Researcher: The target is the cell wall synthesis protein Wag31 from Actinokineospora: MTPEEVHAARFSKPAVGRRGYDEDEVDAFLDRVVDALEGRTRLTAAEVHEVSFGKPPIGRRGYYESEVDDFLDRVAAHFAHHPPPPAPSPRPLTDHDIRTARFPPTPFGRRGYDATEVDAFLLKAEEAFRGTVDLTAQDVRDTKFGPSPRLGPGYREADVDAFLEAIATELTRRRT

The starting minibinder is: SLYASLEEQREAFVEALLDELRKRGRQGASFEELVAFARKTYQKAVAFNRANGYNVLEEAISLEELMEIAEEFIRREAAQ

This is the structural model for those sequences.
Amino acid sequence: MTPEEVHAARFSKPAVGRRGYDEDEVDAFLDRVVDALEGRTRLTAAEVHEVSFGKPPIGRRGYYESEVDDFLDRVAAHFAHHPPPPAPSPRPLTDHDIRTARFPPTPFGRRGYDATEVDAFLLKAEEAFRGTVDLTAQDVRDTKFGPSPRLGPGYREADVDAFLEAIATELTRRRT
Amino acid sequence: SLYASLEEQREAFVEALLDELRKRGRQGASFEELVAFARKTYQKAVAFNRANGYNVLEEAISLEELMEIAEEFIRREAAQ
């Protein structure tokens, strides 16, 4: 998979009377794919699998869903075989970083971590970074979250897991 | 496909809401209580998504459309 292949990608319109994926949303995501292929940003196979697109504006048919899905399967396969390097963190993680962290919501119909449980743990981690609570890197790695409720708030597991690993790494660094 | 369309997310949200409305109705919730629950549930989900930079639920279904579906469902359940 190359940037040129992504730029050359073309998608049919769905049948008349049907509405596929919003073209602007798909195009914006493909720009993210190009940026990642060129090494300017990080994009994982999990993030490609979890992307969702809206319907086009009324009067437009958008892109044929199956063709977009097939192309994104190839993109996800590429990043699965060529994972990006771990995101570097040139400065130490702080309690402010924990307090201001944001995660993509779990799409409805998909399973994620219960956001209330994640938020409660991150509050504890913030307190640990301020020195008011004991928390070890192993405590962070052993933490488990329940699944998001059907109607309740959820976070994508991959994004939470990556942030927890950053927290655990910083806690290890501080002990030395 | 592993990707969720807006239509799939709309259907998942509506199905979950109607299942919960049915359960609460069988437990004795009034029409007004069920309508308020549906409205508040949607508004909370929208607020959470917006706080995280997303508007997918709003794109999938408007509050007006959701409330039409919910109210009709509640009336049908009450008529049985």

Modeller: All structures and binding effects here are model predictions, so experiments might show something different.

Researcher: Do the mutations S5I, F48E and E59Q push the binder's affinity up or down?

Modeller: Far down, in the prediction, leaving no reliable pose. The binder's Phe48, on helix 2, normally rests against the target's Pro105, Ala115, Pro153 and Tyr155. A charge probably suits that largely nonpolar patch poorly, though the mutations at peripheral Ser5 and Glu59 could contribute.

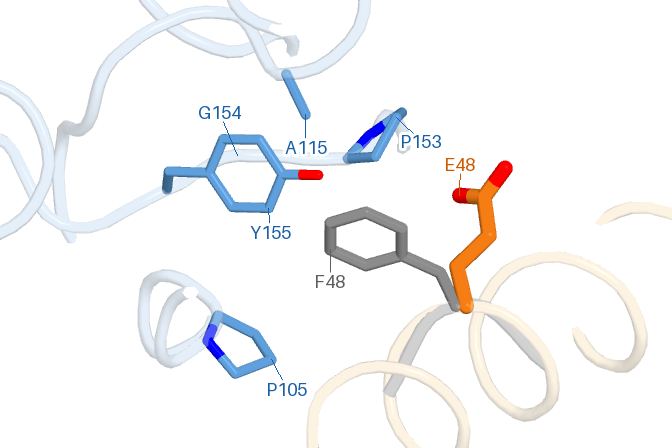
F48E near the target's Pro105, Pro153 and Tyr155, with the old side chain gray, the new orange and target residues blue. Here and below, any dashes link polar atoms that lie close in one sampled model; the text goes by what most predictions agree on, which may be fewer bonds.

Researcher: Is binding better after N52V, Y54W and L57H, or not?

Modeller: Not. It's predicted to be much worse, and the binder finds no convincing placement. Its Asn52 and Tyr54 originally cover the target's Pro105, and its Leu57 meets the target's Phe108. Any of these replacements might spoil that fit.

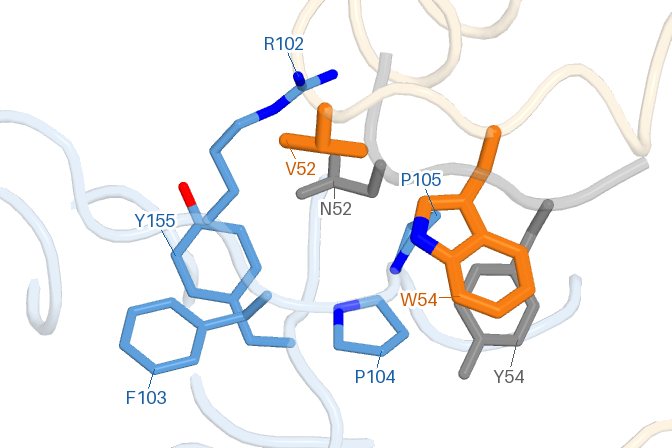
Y54W and N52V beside the target's Pro104 and Pro105.

Researcher: I'm deciding whether to order the F48T candidate. Does it bind better or worse than the running best?

Modeller: Worse; predicted binding drops and the pose becomes uncertain. Small, polar threonine presumably cannot span the target's Pro105, Pro153 and Tyr155 as the phenyl ring does.

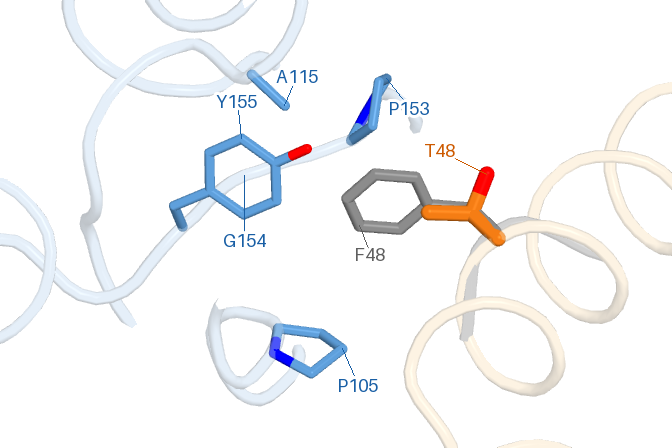
F48T near the target's Pro105, Pro153 and Tyr155.

Researcher: Do S1P, A16L and F48M sacrifice binding strength?

Modeller: Yes, a great deal by prediction, with no dependable pose. The binder's Ser1 only grazes the target, but its Ala16, on helix 1, sits against the target's Arg150 and Leu151. Leucine may crowd them, or methionine may replace the ring poorly.

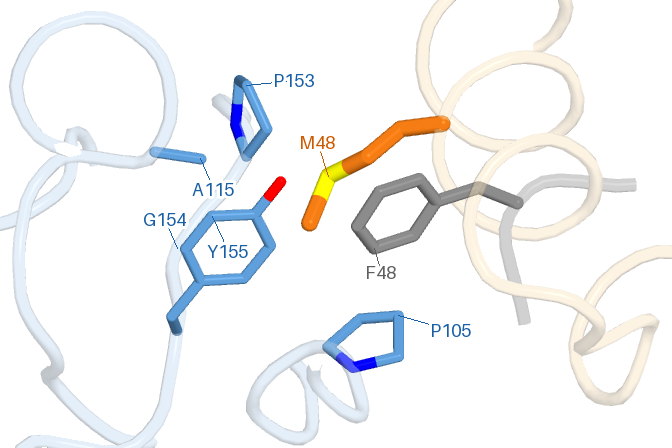
F48M near the target's Pro153 and Tyr155.

Researcher: How would binding shift if the binder took on E7D and D19E?

Modeller: It would likely weaken. Binder position 7 makes no lasting contact either way, and Glu19 keeps Asp19's salt bridge to the target's Arg150. The pose moves, bringing the binder's Phe37 onto the target's Leu151, but these contacts don't explain the decline.

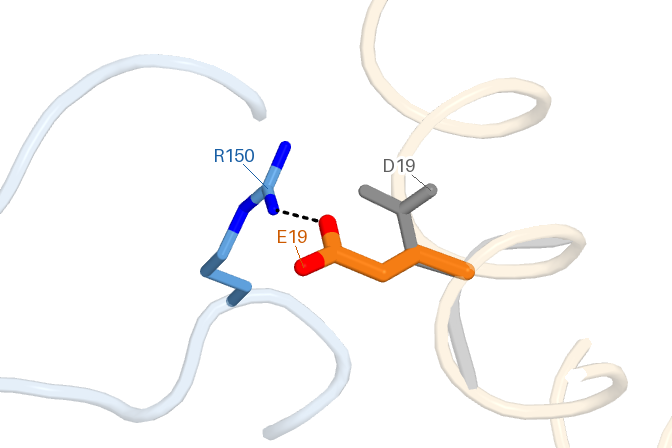
D19E beside the target's Arg150.

Researcher: Is binding lower or higher after Q9H and A16R?

Modeller: Much lower, as modelled, with no trustworthy pose. The binder's Gln9, on helix 1, normally hydrogen-bonds to the backbone of the target's Phe108. Histidine may miss that bond, while Arg16 would put bulk and positive charge beside the target's Arg150.

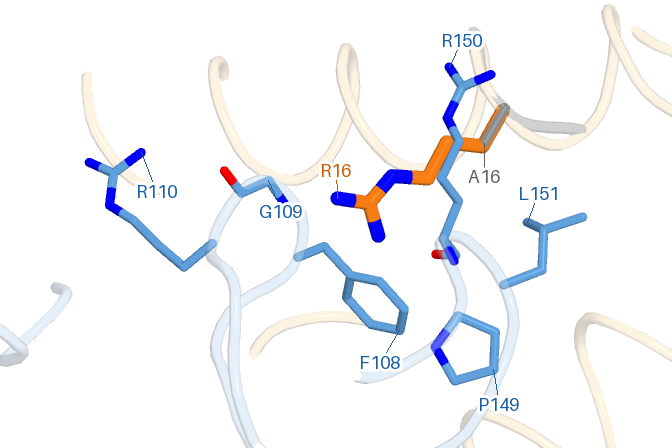
A16R near the target's Arg150 and Leu151.

Researcher: I'd welcome your opinion on whether L2D and A45M push affinity up or down.

Modeller: Up, the prediction says, making this the running best. On helix 2, Ala45 scarcely reaches the target's Phe108, whereas Met45 lies against Phe108, Gly152 and Pro153, plausibly filling a nonpolar gap. As the pose shifts, binder position 2 trades packing on the target's His49 for a salt bridge to Arg156. Either mutation could be responsible.

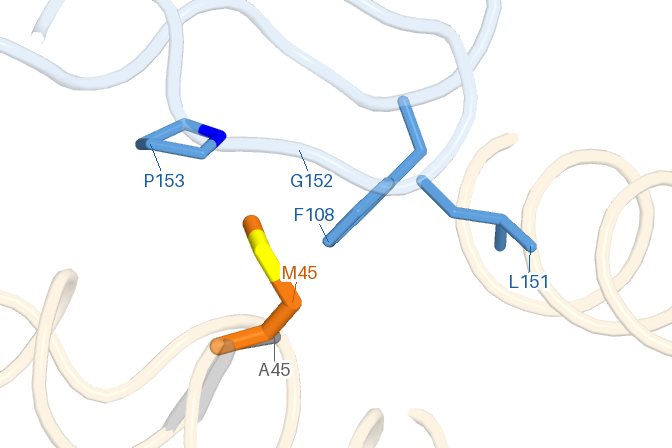
A45M among the target's Phe108, Gly152 and Pro153.

Researcher: Is binding better after V56W, or not?

Modeller: Not better; it's predicted to be about unchanged, so Val56 stays. On helix 3, valine touches the target's His82. Tryptophan adds a hydrogen bond there and reaches Pro105 and Pro107, but the binder's Gln9 loses packing against the target's Phe108, perhaps offsetting that.

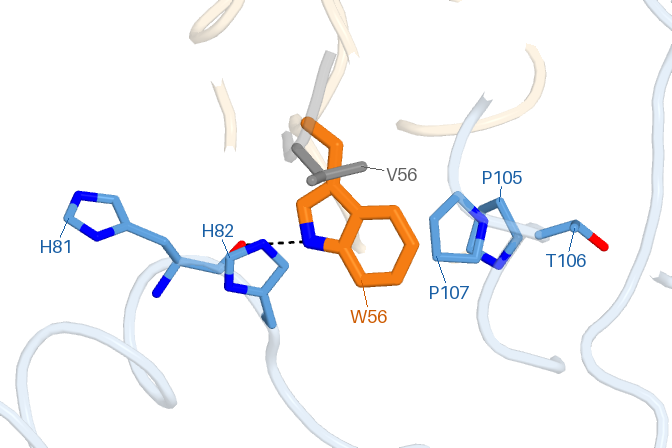
V56W near the target's His82, Pro105 and Pro107.

Researcher: Would a candidate with L17F and D19G bind better or worse than the running best?

Modeller: Far worse, computationally. On helix 1, Phe17 still meets the target's Leu151, but Gly19 cannot bridge to Arg150, and glycine tends to loosen helices. The binder shifts, breaking its Glu8 salt bridge to the target's Arg110 and its Gln9 hydrogen bond.

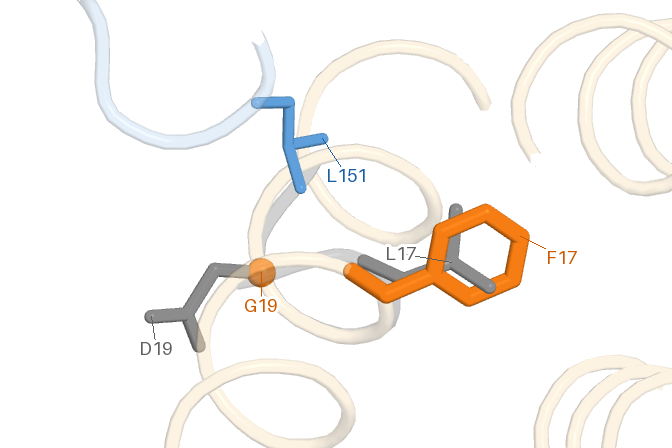
L17F and D19G near the target's Leu151.

Researcher: Do F13L and F48H sacrifice binding strength?

Modeller: No, predicted strength is roughly preserved, though neither is kept. On helix 1, Leu13 retains Phe13's contact with the target's Phe108 but loses Leu151. His48 covers less of the target, yet still lies against Pro153 and Tyr155 and hydrogen-bonds to Asp119 and Tyr155. A flat ring may be what matters there.

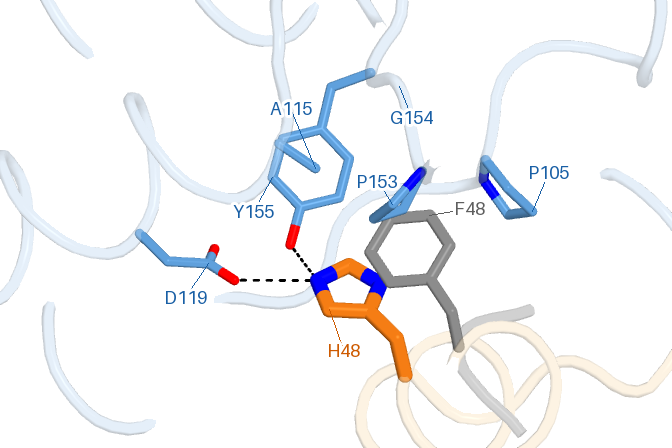
F48H near the target's Asp119, Pro153 and Tyr155.

Researcher: How would binding shift with N52L?

Modeller: It would probably strengthen, and this becomes the running best. On helix 2, Asn52 hydrogen-bonds to the backbone of the target's Phe103. Leucine instead nestles against Arg102, Pro105 and Tyr155, suggesting that nonpolar packing is worth more here than that bond.

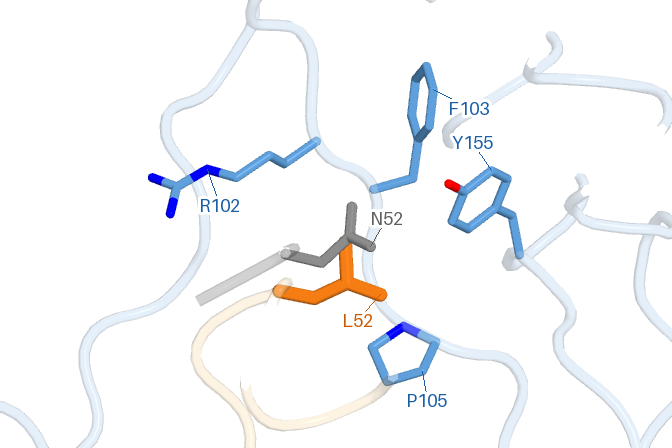
N52L among the target's Arg102, Phe103, Pro105 and Tyr155.

Researcher: Is binding lower or higher after E20Y, A51E and L52M?

Modeller: Lower, by prediction. The binder's Tyr20 still touches the target's Leu151, Glu51 only brushes Arg102 as alanine does, and Met52 keeps leucine's partners. The pose moves, but the contacts offer no clear cause.

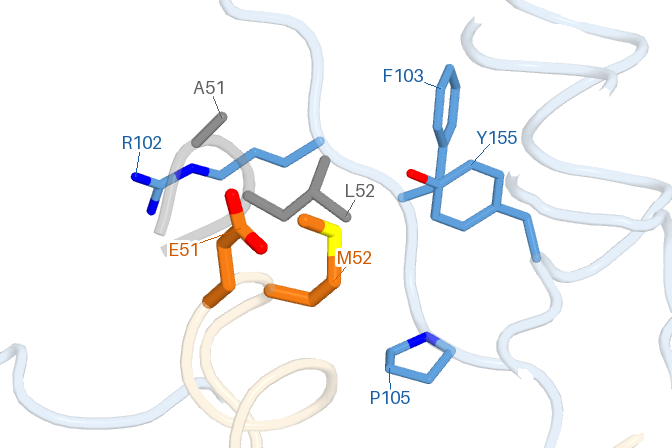
L52M and A51E near the target's Arg102, Pro105 and Tyr155.

Researcher: Do Y3E and F13D push affinity up or down?

Modeller: Sharply down, with no credible pose predicted. The binder's Tyr3, in the opening loop, bonds to the target's Arg110 through its backbone, which glutamate could also do. I suspect Asp13 more, since it puts a charge where phenylalanine meets the target's greasy Phe108 and Leu151.

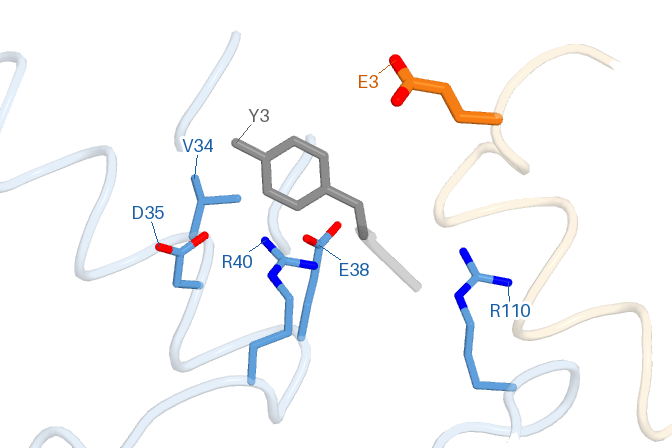
Y3E with the target's Glu38, Arg40 and Arg110.

Researcher: Is binding better after S5N, F48M and A51W, or not?

Modeller: Not. It's predicted to be far worse, without a settled pose. The binder's Ser5 and Ala51 have little contact to lose, so removing its Phe48 ring is the likeliest cause, although bulky Trp51 could also interfere.

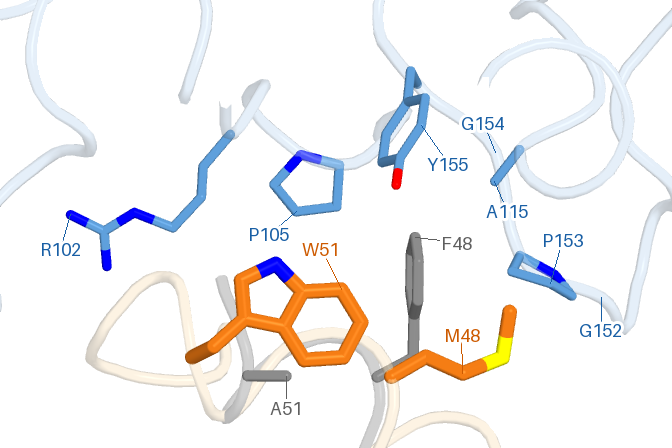
F48M and A51W near the target's Arg102, Pro153 and Tyr155.

Researcher: Should I expect an A16V candidate to bind better or worse than the running best?

Modeller: Much worse; predicted binding falls steeply. Valine still touches the target's Arg150 and Leu151, but the pose shifts, and the binder's Tyr3, Ala4 and Glu8 all lose the target's Arg110. Space here seems tight, consistent with the leucine and arginine candidates.

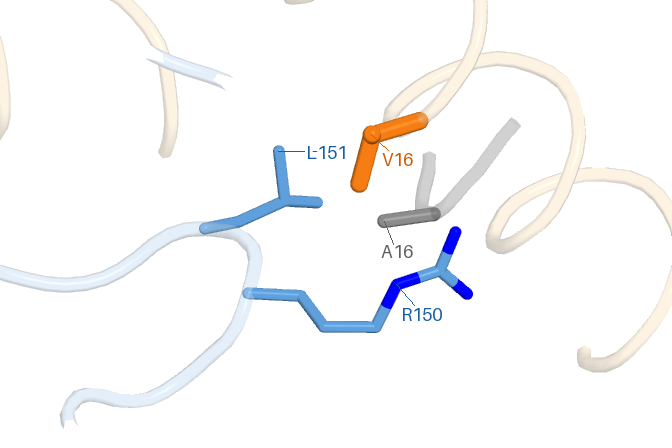
A16V against the target's Arg150 and Leu151.

Researcher: Does V56W sacrifice binding strength now that the binder has Leu52?

Modeller: No, computed strength is about the same, and the running best stands. Val56 now has no persistent contact, while tryptophan reaches the target's Pro105 and Pro107. Extra contact alone apparently needn't help.

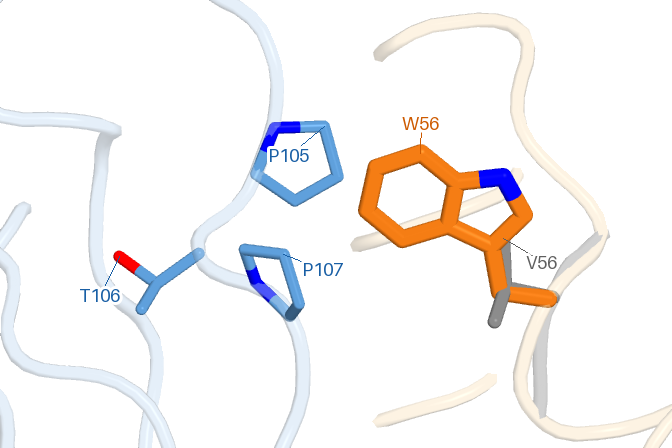
V56W beside the target's Pro105 and Pro107.

Researcher: How would binding shift with N49Q, A51M and V56W together?

Modeller: It would probably strengthen, so all three enter the running best. On helix 2, Gln49 keeps asparagine's contact with the target's Pro105, and Met51 gains a hydrogen bond from its backbone to Arg102. Trp56 again covers the target's Pro105 and Pro107. Since it makes little difference alone, the gain likely needs one or both of the other mutations.

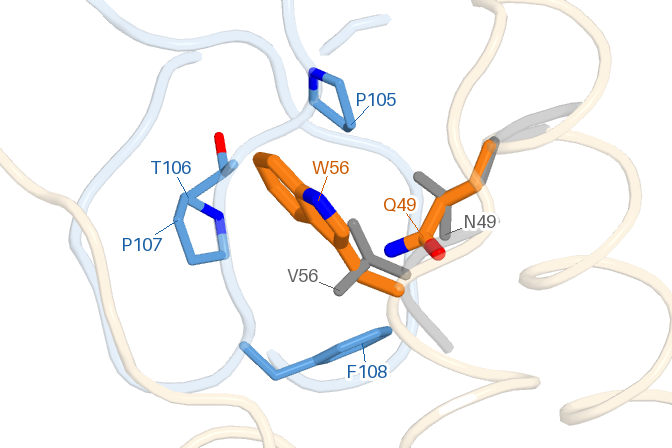
V56W and N49Q near the target's Pro105, Pro107 and Phe108.

Researcher: Is binding lower or higher after Y54L?

Modeller: Far lower, as predicted. In the loop after helix 2, Tyr54 covers the target's Pro104 and Pro105, while leucine reaches only Pro105. The binder shifts, losing its Glu8 salt bridge and its Gln49 contact. Aromatic rings stack well on proline, so tyrosine may steady the whole arrangement.

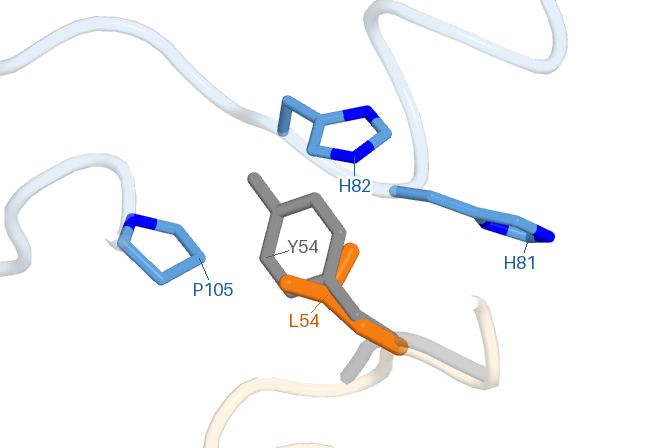
Y54L near the target's His82 and Pro105.

Researcher: Which design is best overall?

Modeller: The one carrying L2D, A45M, N49Q, A51M, N52L and V56W, predicted to bind far better than the start, with a confidently modelled interface: SDYASLEEQREAFVEALLDELRKRGRQGASFEELVAFARKTYQKMVAFQRMLGYNWLEEAISLEELMEIAEEFIRREAAQ

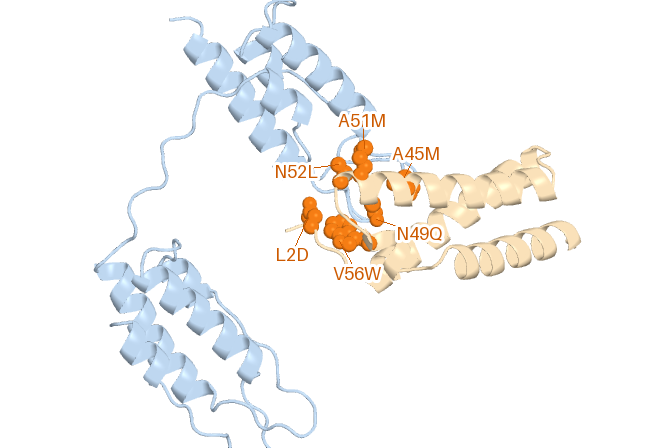
The final complex, with the target pale blue, the binder pale orange and side chains differing from the start as orange spheres.

Researcher: What does this target want from a binder?

Modeller: The predictions favor nonpolar coverage of two target loops, Arg102 to Arg110 and Arg150 to Tyr155. On the binder, that means a flat ring at 48, tyrosine at 54, leucine at 52, a hydrophobic residue at 13 and probably methionine at 45. Around those, the binder's Glu8 and Asp19 pair with the target's Arg110 and Arg150, and its Gln9 bonds to the target's backbone at Phe108.

They disfavor enlarging the binder's Ala16 or giving up the rings at 48 and 54. With less certainty, because those mutations come in groups, they also argue against negative charge at 13 and glycine at 19.